The starting design is a 119-residue nanobody modelled against region 4 of a Lachnospiraceae Sigma-70. It lies across a largely helical surface, using all three CDR loops and part of its framework.

Target sequence: MEAFVEKGNLFLLYSGLLKEKQRQIYEYHILEDMSFTEIGLEMGITRQAAQAVFRKADEKLKFIEENLHLAEKWLSIRRCAEEIQNKARDAEIKALAGEIIHGI

Starting nanobody: EVQLVESGGGLVQAGGSLRLFCAASGFTVRNAAIAWLRQAPGKRREWVALIAFLGLTKYAKSVKDRFTISRDNAKNTVSLQMNSLKPEDTAIYFCAKLDTYGDGLRRSWGQGTQVTVSS

Predicted structure:
């Protein structure tokens, strides 16, 4: 069962892999709560074109995560490190687990 | 039910500092992407700072190096430390949970907290 990863997290992880226009439209819609009509007016394109670019960016982010599983793997590592930190009695082991949690 | 409550706003002189807080209920901030946004009078709401589930952060160019977003998983809160404040930072500040539901994108908005920076 794959862990659910929110669009905001996928965007923060992978936005650098989007083309500039894709990234900009994704930011407008996700971060600034702009409708595709508003994005179209802002960028001088149709609502349908803005929506099509957004859909492609969204699918690309999902495709990247489905093949790399970076968000899923990082969640698993964090969970494991937090459990080590909680269960360990040795202060040095707790500190190392803390470095893992904060370093990733 | 997802809820976000902003606090910590107020009046401050230019060059001063404020710390805003976003108290979350109905979800854990540990696994969420949380944003601070702001809306100045007569302007569109704009994003200011983001924090991802692993602590990755991003800042809008206008606030980079002056604002710091952080998360307290024990208190289930997100905060925004604002330093070197300028009159153009005057706005209502909101925190939002960025997520997706089955057939669409949904944001959960707080009510906002007013920040006023006087010259």

All structures are computed rather than measured, and each outcome comes from comparing predicted interfaces. Residues are numbered sequentially along each chain, not by an antibody scheme.

CDR2 lays mostly nonpolar side chains against target L12, L13, W74 and L75, while CDR1 meets target R78 and E82. Framework W47 rests on target L31 and E32, and CDR3 forms salt bridges with target E6 and D33. Each candidate is built on the baseline, the best design so far, and compared with it.

According to the structural model, I34V leaves binding to the target unaffected. The swap trims one carbon from a CDR1 side chain, and neither version makes steady contact with the target, which probably explains the indifference. The baseline keeps I34.

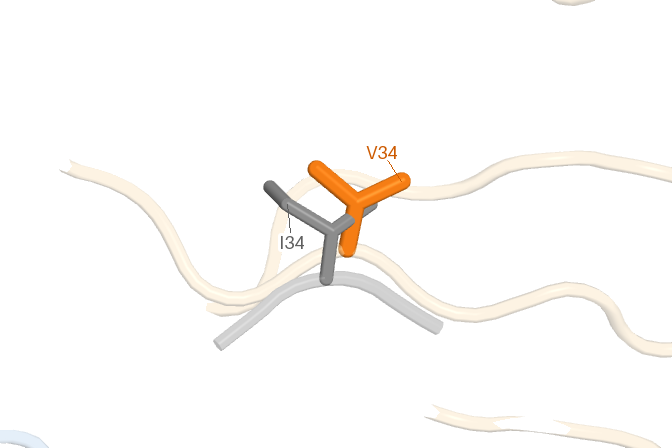
I34V is shown with the old side chain gray and the new one orange; target residues, blue in these close-ups, are too distant to appear here. Here and below, any dashes link polar atoms that lie close in one sampled model; some don't hold up in repeat predictions, and the text doesn't count them.

The L105Y swap is predicted to be neutral for affinity. In CDR3, leucine only grazes target I30, whereas the larger tyrosine ring settles against it. The fuller contact brings no clear advantage, so L105 stays.

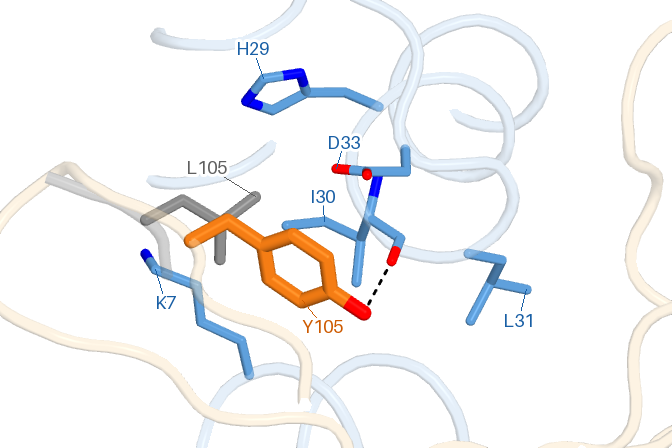
L105Y is shown with target K7, H29, I30, L31 and D33.

T100S yields a candidate expected to bind about as well as the baseline. This CDR3 threonine brushes target F4 and K7; serine keeps the hydroxyl, drops the methyl and lies against K7. The methyl seems dispensable, but the swap is not carried forward.

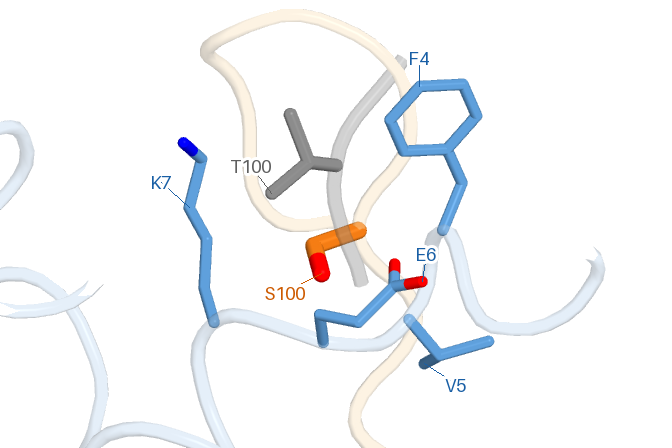
T100S is shown beside target F4, V5, E6 and K7.

Once K97H is introduced, the modelled interaction persists essentially unaltered. The CDR3 lysine's salt bridge to target E6 gives way to a hydrogen bond and packing from histidine. Elsewhere, binder R71 no longer sits near the similarly positive target R78. These changes may offset one another, and K97 remains.

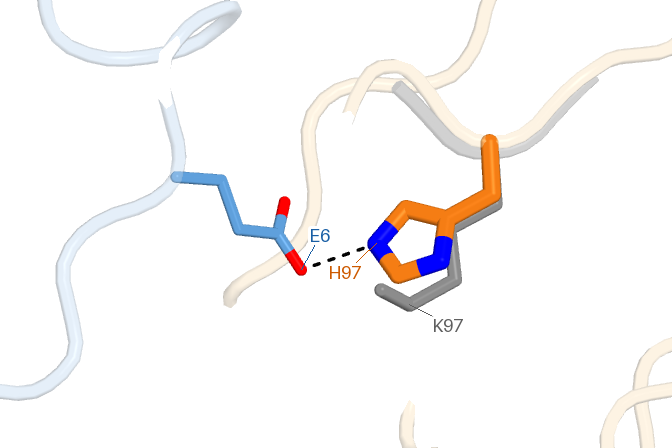
K97H is shown with target E6.

According to the model, A52M decreases binding. The small CDR2 alanine sits against target L12, but with methionine the nanobody cannot be placed reliably, leaving no new contacts to interpret. A long side chain plausibly does not fit where a methyl does. A52 is retained.

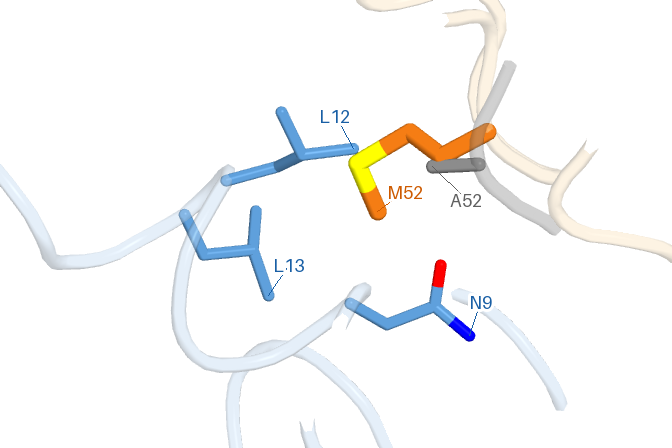
A52M is shown near target N9, L12 and L13.

The L50W swap makes little difference to predicted affinity. Leucine in CDR2 contacts target L12 and L31, and tryptophan keeps both while reaching G8 and F11. This nonpolar patch appears to have room for a large ring without rewarding it, so the baseline keeps L50.

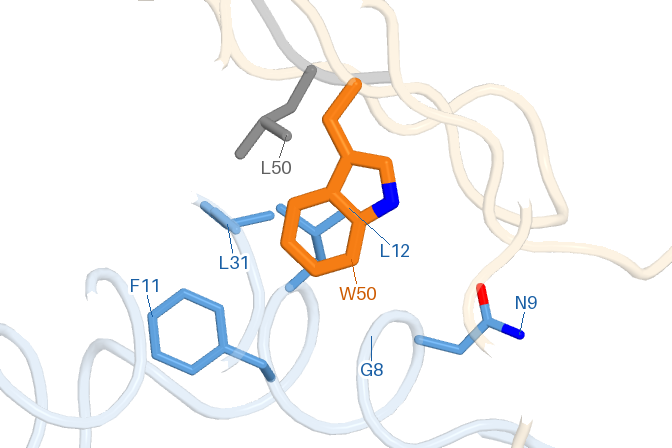
L50W is shown among target G8, N9, F11, L12 and L31.

K58V, applied to the baseline, yields a looser predicted binder. The CDR2 lysine lies against target L12, while the valine candidate has no dependable docked arrangement. Valine might seem a natural partner for leucine, but its branching next to the backbone may be harder to accommodate than a flexible chain. The swap is dropped.

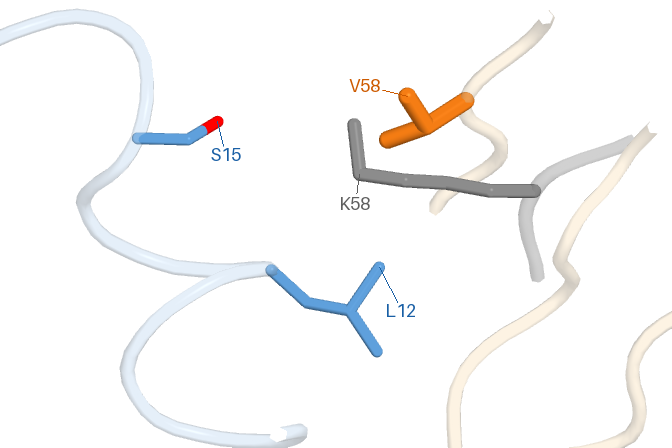
K58V is shown with target L12 and S15.

With R30Q in place, the computed interaction stays about as strong. Glutamine preserves this CDR1 position's backbone hydrogen bond and packing with target R78, and replaces the salt bridge to target E82 with a hydrogen bond. Binder A52 also gains contact with target N9. A positive charge seems unnecessary here, though R30 stays.

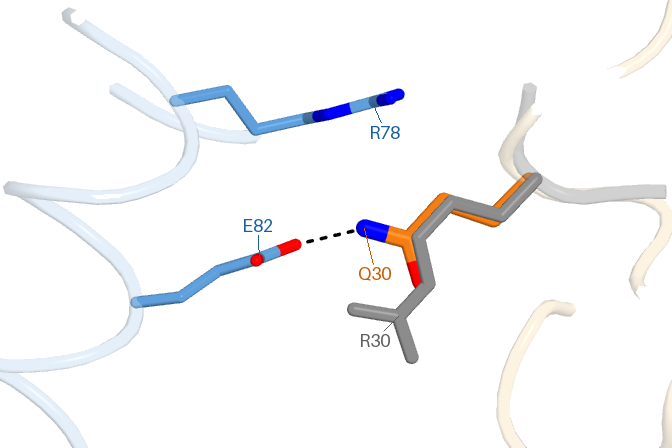
R30Q is shown with target R78 and E82.

The structural model indicates that K58G increases binding. Where lysine leaned on target L12, glycine hardly reaches it, and the nanobody shifts. Binder A52 moves from target L12 to N9, and binder L54 gains packing and a backbone hydrogen bond with N9. In exchange, binder F53 stops packing on N9, and binder R30 on target R78. Removing the side chain, or freeing the backbone, may let CDR2 seat more favorably. This candidate becomes the baseline.

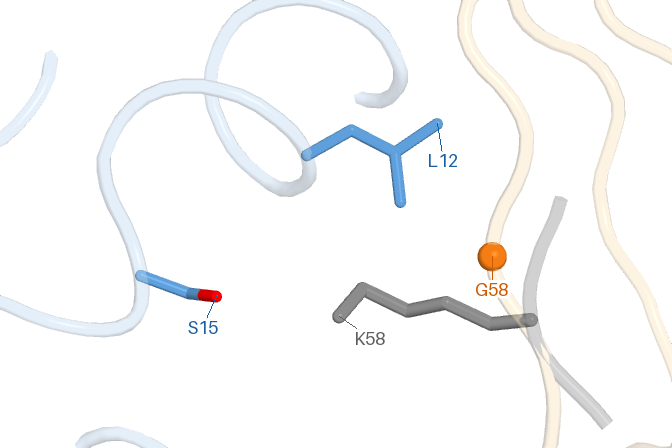
K58G is shown with target L12 and S15.

The G58S swap reduces predicted affinity. Serine, like glycine, only skims target L12, so the contact changes lie elsewhere. Binder L54 loses its hydrogen bond to target N9 and its packing on N9 and A71, while binder F53 settles back against N9. Even a small side chain seems to partly undo the arrangement glycine allows. G58 is kept.

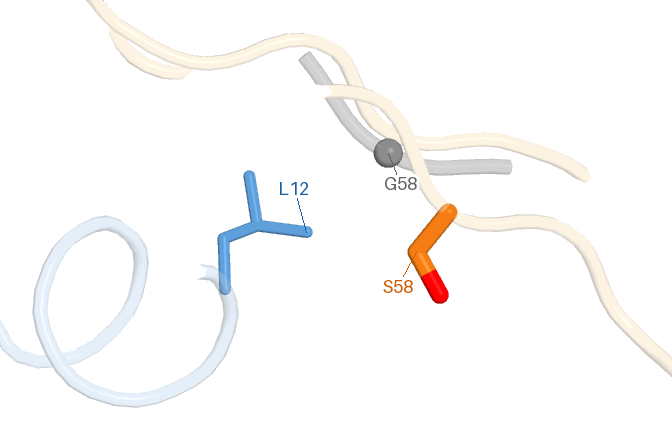
G58S is shown beside target L12.

F53W produces a candidate expected to bind more loosely. The CDR2 phenylalanine contacts target A3 and L75, with backbone hydrogen bonds to N9 and R78. Tryptophan lies against target E6, N9 and L75 and keeps the bond to R78, but loses the one to N9. Binder L105 also loses its packing on target I30. The bulkier ring may disturb the loop's polar contacts, and the swap is set aside.

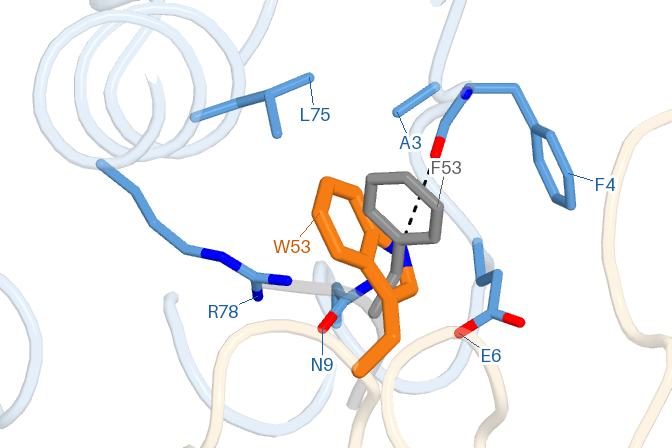
F53W is shown with target A3, F4, E6, N9, L75 and R78.

Once R107F is introduced, the predicted interaction weakens sharply. This CDR3 arginine hydrogen-bonds to the backbone of target H29 and I30, and both lies against D33 and forms a salt bridge with it. With phenylalanine, no trustworthy placement emerges. Its ring can supply neither hydrogen bonds nor charge, so an anchor is probably lost. The baseline is unchanged.

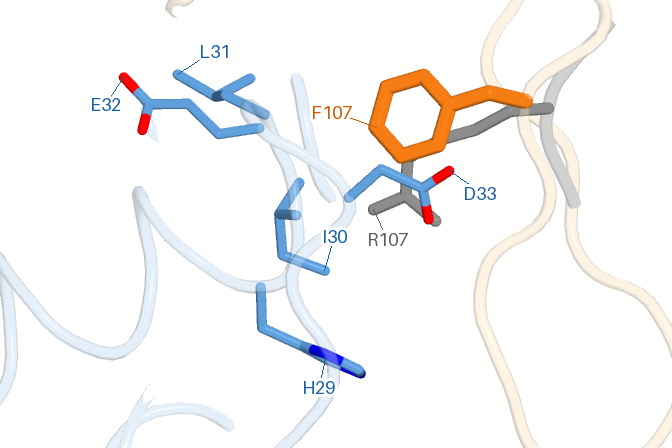
R107F is laid onto the baseline's pose, with target H29, I30, L31, E32 and D33.

According to the model, R107H increases binding. Histidine gives up the salt bridge to target D33 and the bond to H29, yet still hydrogen-bonds to the I30 backbone and rests on D33. Binder W47 gains a hydrogen bond to target E27, while binder R44 loses a salt bridge to target E32 and binder L105 loses packing on target I30. Set beside phenylalanine, histidine suggests that hydrogen bonding matters more here than a full positive charge. The baseline is now K58G/R107H.

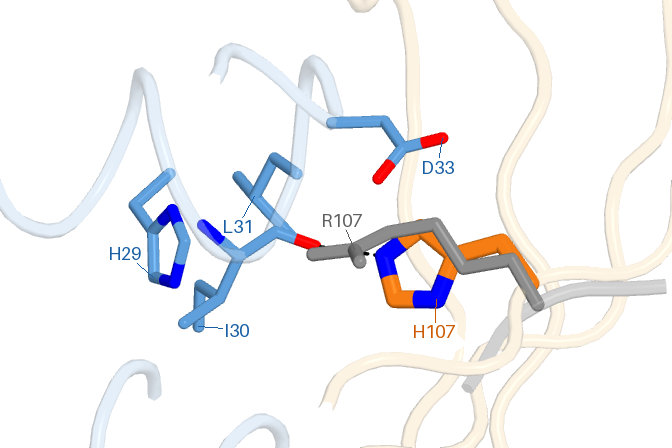
R107H is shown with target H29, I30, L31 and D33.

The A52D swap lowers computed affinity. Alanine now sits against target G8 and N9; aspartate hydrogen-bonds to N9 and contacts N9 and L12. Binder L50 gains contact with G8, but binder F53 and L54 both lose their backbone hydrogen bonds to N9, and L54 its packing there. One new bond apparently cannot repay those losses, and confining a charge beside leucine may add to the cost. A52 stays.

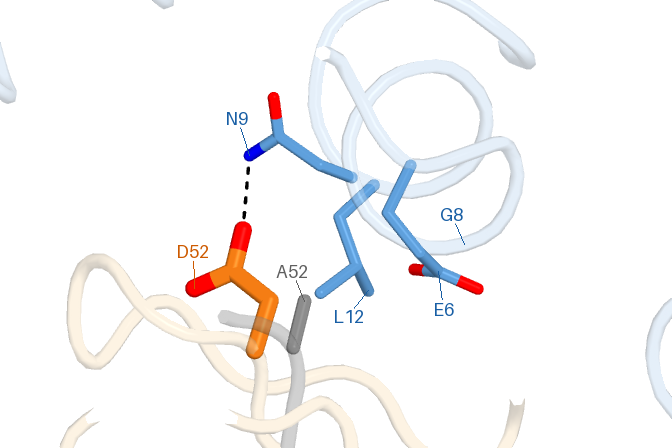
A52D is shown among target E6, G8, N9 and L12.

F53S, applied to the baseline, yields a tighter predicted binder. The ring's contacts with target A3 and L75 disappear, as do this position's backbone bonds to N9 and R78. Serine instead nestles against target E6, bonding to it through the backbone and to both E6 and N9 through its hydroxyl. Binder L50 gains contact with target G8, and binder L56 with N9. A small polar residue seems to suit this glutamate and asparagine better than either aromatic ring. F53S joins the baseline.

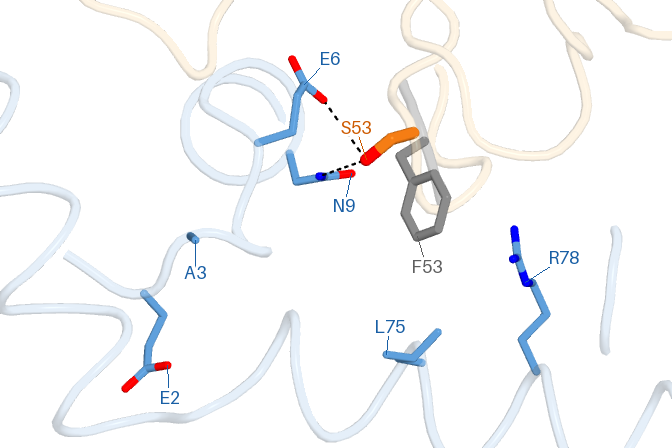
F53S is shown with target E2, A3, E6, N9, L75 and R78.

After R30E, the modelled interaction holds at about the same strength. Arginine forms a salt bridge with target E82 but sits near the positive target R78. Glutamate gains a backbone hydrogen bond to R78 but sits near the negative E82, and binder L50 loses contact with target G8. Either charge meets a like-charged neighbor, which may explain the tie. R30 is retained.

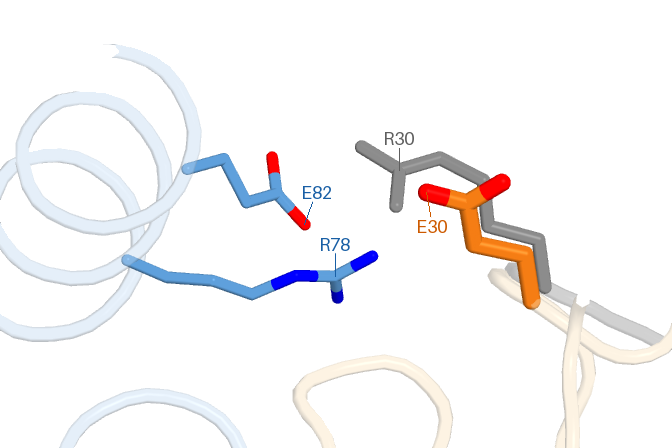
R30E is shown with target R78 and E82.

The best design overall is F53S/K58G/R107H. It is predicted to bind far better than the starting nanobody, although its interface is modelled with only moderate confidence.

Final nanobody: EVQLVESGGGLVQAGGSLRLFCAASGFTVRNAAIAWLRQAPGKRREWVALIASLGLTGYAKSVKDRFTISRDNAKNTVSLQMNSLKPEDTAIYFCAKLDTYGDGLRHSWGQGTQVTVSS

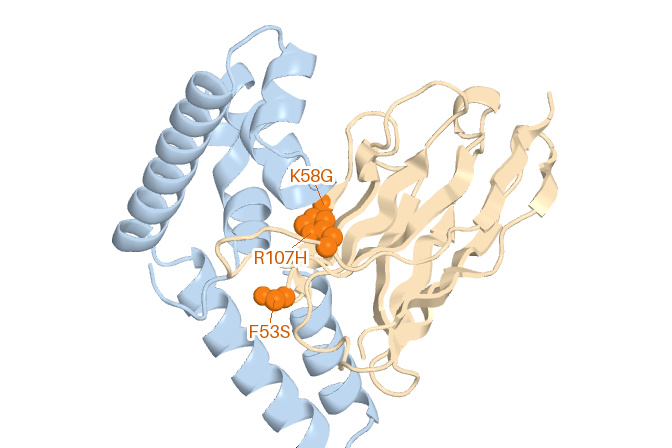
The whole final complex is shown with the target pale blue, the binder pale orange and the side chains that differ from the start as orange spheres.

Against this target, the predictions favor a CDR2 that fits closely around target E6, G8 and N9. On the binder, that means alanine at 52, a small hydrogen-bonding side chain at 53 and glycine at 58. Binder leucines 50, 54 and 56 cover the neighboring nonpolar surface, including target L12, L13, L31, W74 and L75, while the L54 backbone bonds to target N9, W74 and R78.

Along the target stretch from E27 to M34, the predictions favor a hydrogen-bonding side chain at binder 107, with histidine ahead of arginine. Framework R44 and W47 add packing and polar contacts there, though no swap tests them. The swaps tried at binder 30, 34, 50, 97, 100 and 105 change predicted binding little. What the predictions disfavor is methionine or aspartate at 52, tryptophan at 53, valine or serine at 58 and, most strongly, phenylalanine at 107, where the target's backbone offers hydrogen bonds that a nonpolar ring cannot make.